Student: Which surface of the target does this nanobody cover?

Tutor: The target is a polymerase beta nucleotidyltransferase domain-containing protein from Gammaproteobacteria, possibly just one domain of it. The nanobody starts out over a strand and the neighboring helix, where hydrophobic and acidic side chains mingle. All structures and binding changes here come from computation, not lab measurement.

Student: These are the sequences, numbered sequentially rather than by an antibody scheme.

Target: MISVYGYGSYFKGSSQYKDIDILITHISTDYNSCLEVIALKKSIVNEIEGADVTILSCVAESEFNFIQQSRAILLSEFLQNTNNRILTELFDKVRGYKNITRHLNGTKTVG

Starting binder: DVQLQASGGGSVQAGGSLRLSCVASQNIISFEAMGWYRQVPGSQRERVALIADKLISYAGSVEGRFTISRDNAKNSIYLQMNNLKPEDSAVYYCRAFDGTSYWGQGTQVTVSS

Co-folded model of the target and the binder:
Amino acid sequence: MISVYGYGSYFKGSSQYKDIDILITHISTDYNSCLEVIALKKSIVNEIEGADVTILSCVAESEFNFIQQSRAILLSEFLQNTNNRILTELFDKVRGYKNITRHLNGTKTVG
Amino acid sequence: DVQLQASGGGSVQAGGSLRLSCVASQNIISFEAMGWYRQVPGSQRERVALIADKLISYAGSVEGRFTISRDNAKNSIYLQMNNLKPEDSAVYYCRAFDGTSYWGQGTQVTVSS
């Protein structure tokens, strides 16, 4: 299982964000699973301008407890394989926070 | 073999500051996480601060007072400890994690009231 979380000011609605902070966690550490996680990171960085992506194994996260302490939000889960439909939904969800941020500051950007 | 050398401990009055350093014998980019733990006699080691890439996590008792940082060029992590309290007195250990834990020797911090 691969999980994608958002944290930091962008996902808290701040207009003063520096990066779009994303955390990927993964249970399996075998070779193919690691390649899949790296490919997912590359896809996010290519599609989301300003994305800053960190990868942790679930074992490392259990020591770190970052998700709870940062109040990170779950954006997506990939149970067996990355799927293009799930990727598209992830990208749309991330981009939706950008629109919310602009609306909260009374500025709307068209087109 | 991974070697971690912690330094910078000492004695200080309450309200004072110290900066701990930990130098690794290998490139610290290869570790999934690094950090600082502390131990008083008769207790288990407790997490103080962890860093993994850009992620930083603190124990609640030190948040706002302590700052962890990393310098990849010097293969080092640091712990800046401000507004020290007697409760912060302990042996401080550097840790690195790559699926296996590696521990430094420790450095003593003593805070006098």

In the binder, Glu32 in CDR1 hydrogen-bonds to target Ser57 and rests against Ala60, while Leu50 in CDR2 touches target Phe64. Before I order Glu32Gln with Leu50Ile, do they hurt binding?

Tutor: Yes, predicted binding suffers, and no reliable pose emerges. Losing the charge or moving the branch point could each disturb the fit.

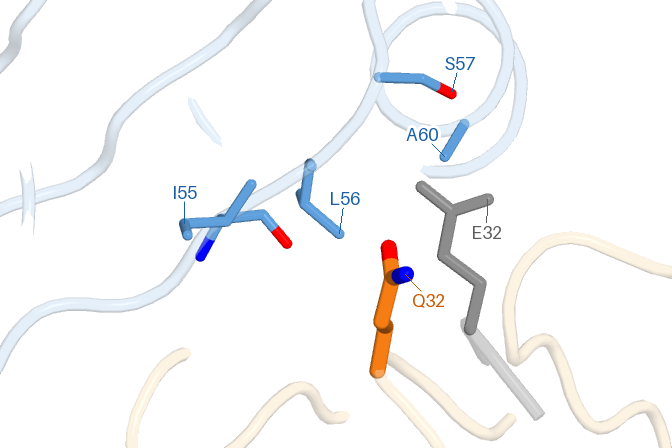
Binder Glu32Gln near target Ser57 and Ala60, with the old side chain gray, the new one orange and target residues blue. The close-ups each come from a single predicted structure, whose polar contacts are dashed; a bond that most other predictions lack is treated as absent in the text.

Student: In CDR2, Asp53 hydrogen-bonds to target Thr54, and Leu55 nestles among target Tyr7, Thr54, Leu56, Phe64 and Phe66. True or false: Asp53Glu with Leu55Phe changes binding very little.

Tutor: False; modelled binding deteriorates, and the pose is uncertain. A ring may crowd that hydrophobic patch, though the longer acid could also contribute.

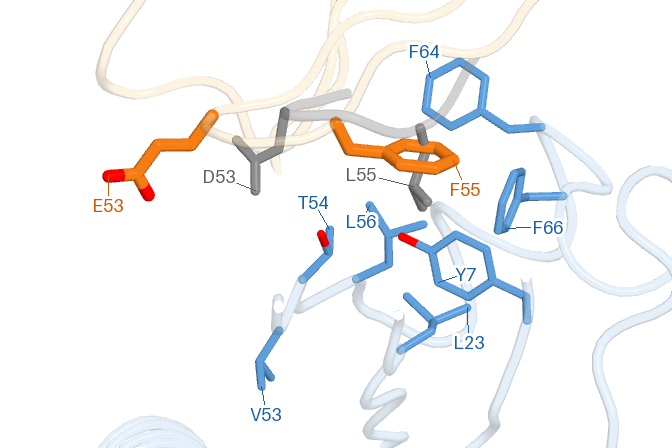
Leu55Phe and Asp53Glu near target Tyr7, Thr54 and Phe64.

Student: Arg95 in CDR3 forms a salt bridge with target Glu63. After Arg95Lys, plus Leu55Asp at that hydrophobic patch, does the binder hold more or less avidly?

Tutor: Less avidly, the prediction suggests, with no dependable placement. Burying a carboxylate among aromatic rings is usually costly, and lysine may bridge less well than arginine.

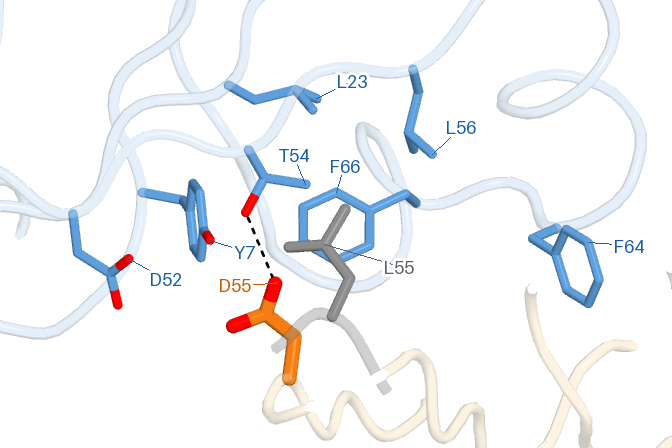
Leu55Asp amid target Tyr7, Leu56, Phe64 and Phe66.

Student: Binder Ser57, in CDR2, lies against target Phe64 and hydrogen-bonds to its backbone and to Gln69. Would Ser57Lys hurt, paired with Arg95Leu at the salt bridge?

Tutor: Yes, binding is expected to weaken. There is no trustworthy pose to inspect, but leucine cannot pair with Glu63, so lysine need not be the culprit.

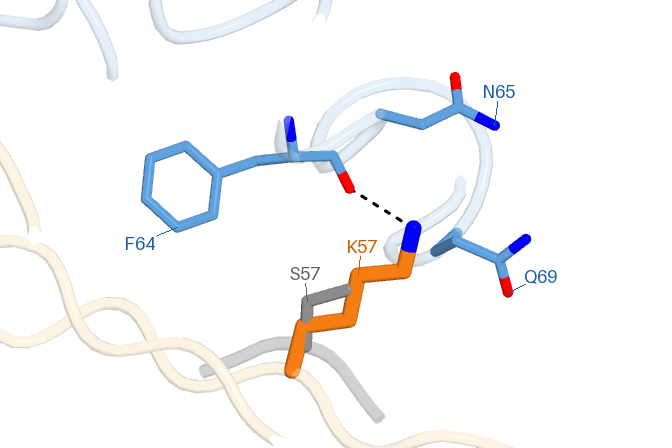
Ser57Lys beside target Phe64, Asn65 and Gln69.

Student: In CDR2, Ile51 only grazes target Phe64, and Tyr58 grazes Gln69. True or false: Ile51Phe with Tyr58Gln makes little difference.

Tutor: False; predicted binding falls and the pose becomes doubtful. Such light contacts don't explain it; perhaps these residues support the loop's shape.

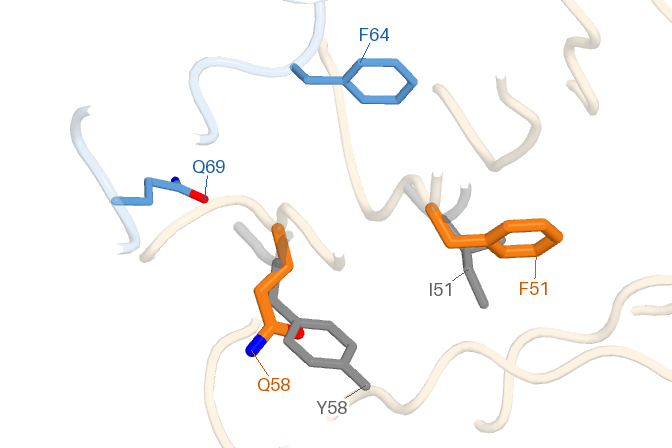
Tyr58Gln and Ile51Phe near target Phe64 and Gln69.

Student: Lys54 in CDR2 makes a salt bridge with target Asp52. With Lys54Tyr, and Ser57Tyr beside target Phe64, is binding more or less avid?

Tutor: Less avid in the model, which finds no convincing arrangement. Tyrosine cannot replace the charge pairing, and two new rings may be hard to accommodate.

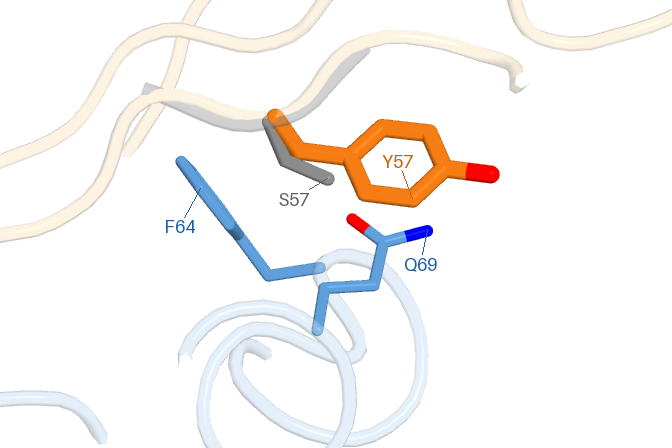
Ser57Tyr, overlaid on the earlier pose, with target Phe64 and Gln69.

Student: Phe97 in CDR3 sits against target Val59 and Ala60. Does Phe97Leu hurt, together with Tyr58Leu at the light Gln69 contact?

Tutor: No, the prediction is essentially neutral. Leu97 keeps Ala60, and Leu58 makes no lasting contact. Meanwhile, target Glu63 gains hydrogen bonds from framework Tyr37 and, at its backbone, Arg47, plus packing from Leu50, possibly offsetting the losses. The starting design remains the running best.

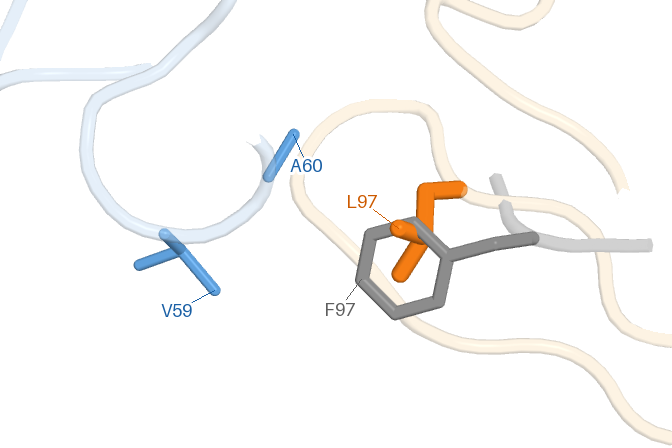
Phe97Leu against target Val59 and Ala60.

Student: Leu55 occupies the hydrophobic patch, while Asp98 in CDR3 has no persistent target contact. True or false: Leu55Ile with Asp98Ala changes little.

Tutor: False; predicted binding improves greatly, making this the running best. Ile55 touches target Thr54, Phe64 and Phe66, Ala98 has no lasting partner, and Phe97 leaves Val59. Tyr37, Arg47 and Leu50 engage Glu63, but they also did so in the previous, neutral mutant. Isoleucine may fit better, or removing an acid may help near an acidic surface; the two cannot be separated.

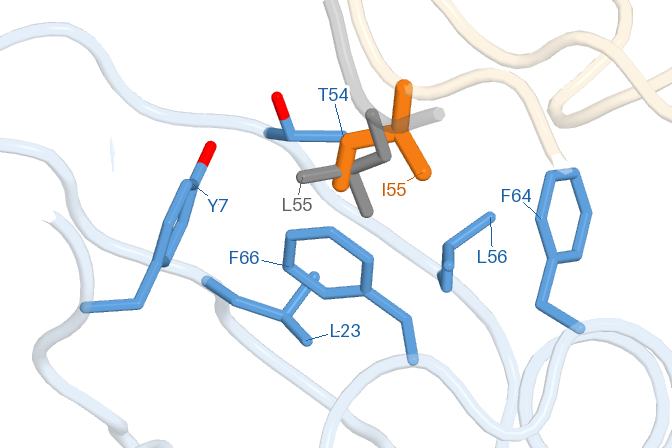
Leu55Ile among target Tyr7, Thr54, Phe64 and Phe66.

Student: Ala33 in CDR1 touches target Phe64. More or less avid after Ala33His?

Tutor: Apparently neither; computed binding looks unchanged. His33 reaches Ala60 as well as Phe64, but Phe97 loses a contact with Glu63, perhaps an even trade. Alanine stays.

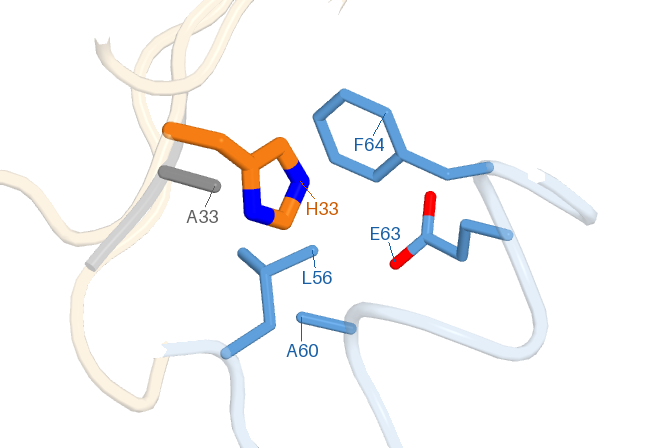
Ala33His beside target Ala60, Glu63 and Phe64.

Student: Glu32 still hydrogen-bonds to target Ser57. Asp53 bonds to target Thr54 but sits near the like-charged Asp52. Would Glu32Asp with Asp53Gly hurt?

Tutor: No, they are predicted to be about neutral, and neither is kept. Asp32 merely brushes target Ile55, Gly53 brushes Thr54, and binder Ala52 gains contact with Leu56. Relief from repulsion may balance the lost hydrogen bonds.

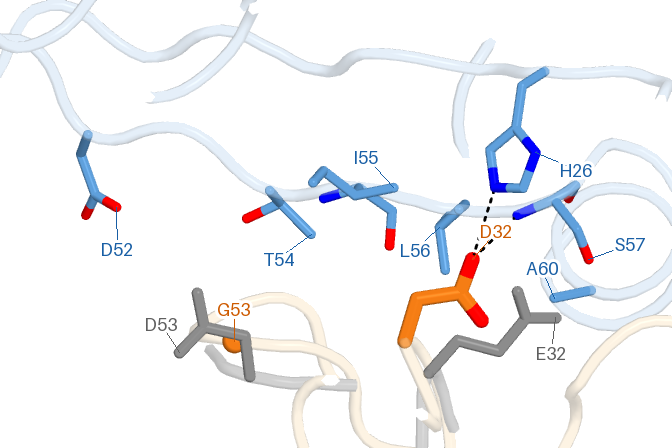
Glu32Asp and Asp53Gly near target Asp52, Thr54 and Ser57.

Student: Binder Ala33 and Ser57 both touch target Phe64, and Phe97 meets Ala60 and Glu63. True or false: Ala33Asp, Ser57Asp and Phe97Leu together matter little.

Tutor: False; modelled binding deteriorates sharply, without a reliable pose. Phe97Leu was tolerated in another combination, so I suspect the two acids near Phe64 and the negative Glu63.

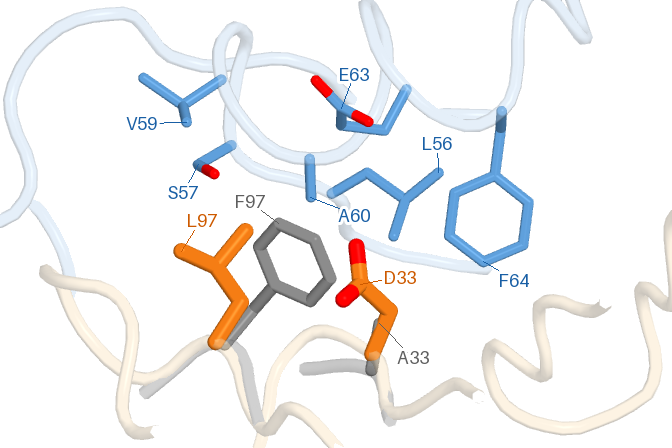
Phe97Leu and Ala33Asp, overlaid on the earlier pose, near target Ala60, Glu63 and Phe64.

Student: Ser30 in CDR1 has no regular partner, Glu32 bonds to target Ser57, and the binder's own Ser57 bonds to the Phe64 backbone. More or less avid after Ser30Thr, Glu32Met and Ser57Arg?

Tutor: More avid, by prediction, and this becomes the running best. The pose shifts. Thr30 and Met32 make no sustained contacts, while Arg57 lies against Phe64 and hydrogen-bonds to the Glu63 backbone. Binder Phe31 gains target Ile38, Arg47 forms a salt bridge with Glu63, and Asp53 packs against Thr54. A more positive binder plausibly suits this surface, though no single mutation can take the credit.

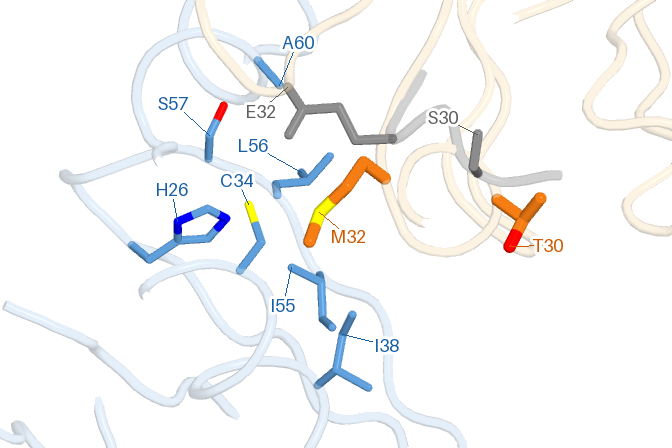
Glu32Met and Ser30Thr near target Ile38, Ile55 and Ser57.

Student: Binder Ile55 contacts target Thr54, Phe64 and Phe66, and Phe97 covers Val59, Ala60 and Glu63. Before I order Ile55His with Phe97Asn, do they hurt?

Tutor: Yes, predicted binding suffers badly, and no credible pose remains. Making two hydrophobic contacts polar probably sacrifices much of the packing.

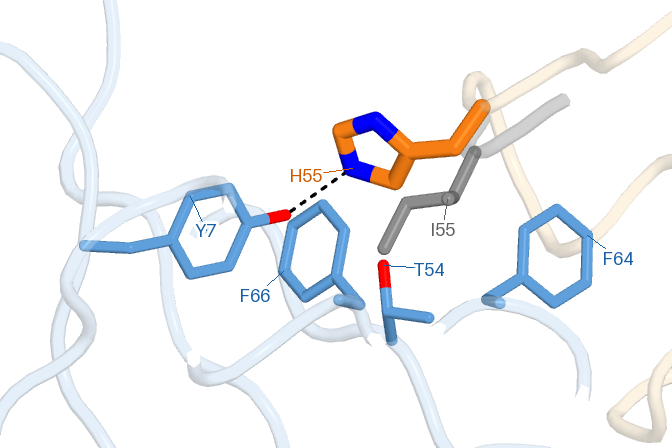
Ile55His near target Tyr7, Thr54, Phe64 and Phe66.

Student: Phe31 in CDR1 rests on target Ile38, and Gly99 in CDR3 skims Thr29. True or false: Phe31Ser with Gly99Phe changes little.

Tutor: True, as modelled, so the running best stands. Ser31 hardly reaches Ile38, but Phe99 meets target Tyr31 and Cys34 and hydrogen-bonds through its backbone to Thr29. Binder Ile28 gains Leu35, Asp53 pairs with Lys41, and Arg57 trades its Glu63 bond for Gln69. Gains and losses seem to cancel.

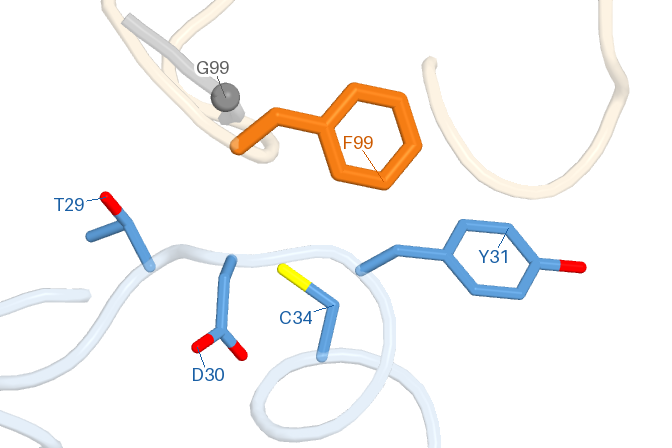
Gly99Phe beside target Thr29, Tyr31 and Cys34.

Student: Asp53 packs against and bonds to target Thr54, still close to Asp52. More or less avid after Asp53Gly alone?

Tutor: More avid, the model suggests, giving a new running best. Gly53 scarcely touches Thr54, so removing the repulsion probably outweighs the lost bond, though backbone flexibility could help too. Earlier, Glu32Asp or the different pose may have masked this benefit.

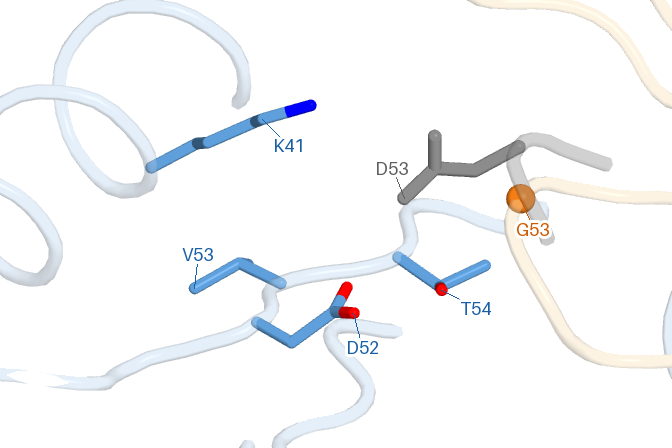
Asp53Gly near target Lys41, Asp52 and Thr54.

Student: Binder Ala52, in CDR2, contacts target Leu56 and Phe64, and Lys54 now bridges to Asp19, Asp21 and Asp52. Do Ala52Ile and Lys54Arg hurt?

Tutor: Yes, expected binding drops steeply, with no dependable pose. The charge survives, so shape is the likelier problem: isoleucine may crowd the helix, or arginine may fit the aspartates poorly.

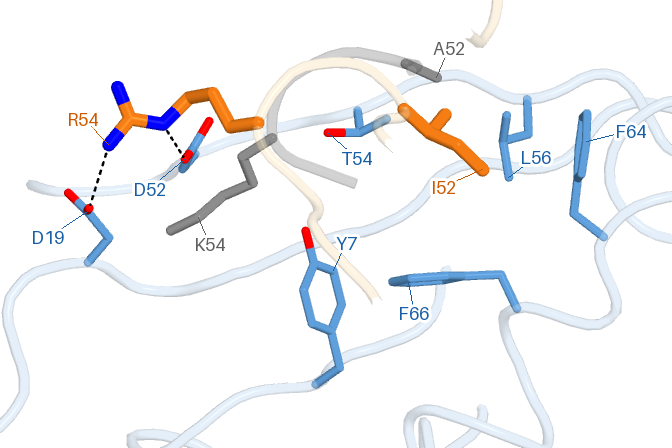
Lys54Arg and Ala52Ile near target Asp19, Asp52, Leu56 and Phe64.

Student: Lys54 pairs with those aspartates, and Arg95 with target Glu63. True or false: Lys54Asn with Arg95Phe changes little.

Tutor: False; computed binding deteriorates greatly, and the pose is unresolved. Neither replacement can form a salt bridge, which is the likely cause.

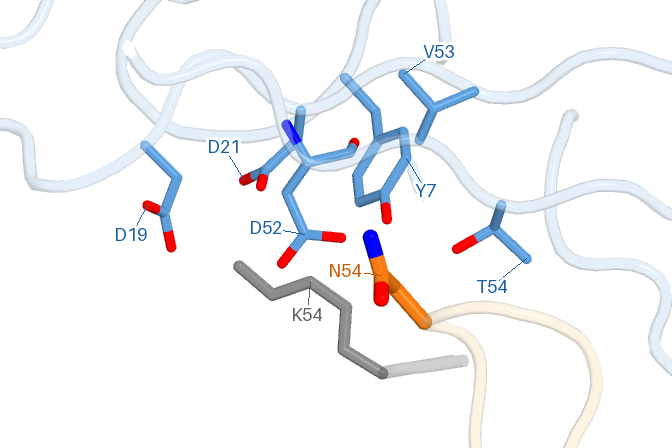
Lys54Asn, overlaid on the earlier pose, near target Asp19, Asp21 and Asp52.

Student: Which design comes out best overall?

Tutor: The one carrying Ser30Thr, Glu32Met, Asp53Gly, Leu55Ile, Ser57Arg and Asp98Ala. Its modelled interface is confident, and it is predicted to bind far better than the start.

Final binder: DVQLQASGGGSVQAGGSLRLSCVASQNIITFMAMGWYRQVPGSQRERVALIAGKIIRYAGSVEGRFTISRDNAKNSIYLQMNNLKPEDSAVYYCRAFAGTSYWGQGTQVTVSS

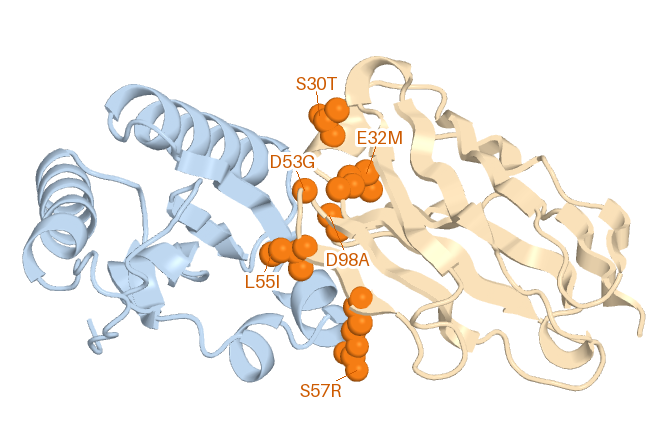
The final complex, with the target pale blue, the binder pale orange and the mutated side chains as orange spheres.

Student: So what does this target want from a binder?

Tutor: The predictions favor a hydrophobic center flanked by positive charge. Binder Ile55 sits among target Tyr7, Leu23, Thr54, Phe64 and Phe66, while Ala33, Leu50, the small Ala52 and Arg57 surround Phe64. Lys54 meets the three aspartates, and Arg47, Arg95 and Tyr37 engage Glu63. Phe97 covers Ala60, where leucine also seems tolerable.

They favor glycine over aspartate at binder position 53, the only gain traced to one mutation. They argue against acids near target Asp52 or Glu63, aromatic or polar residues at binder position 55, and replacing Lys54 or Arg95, although those last cautions rest on mutants with more than one change.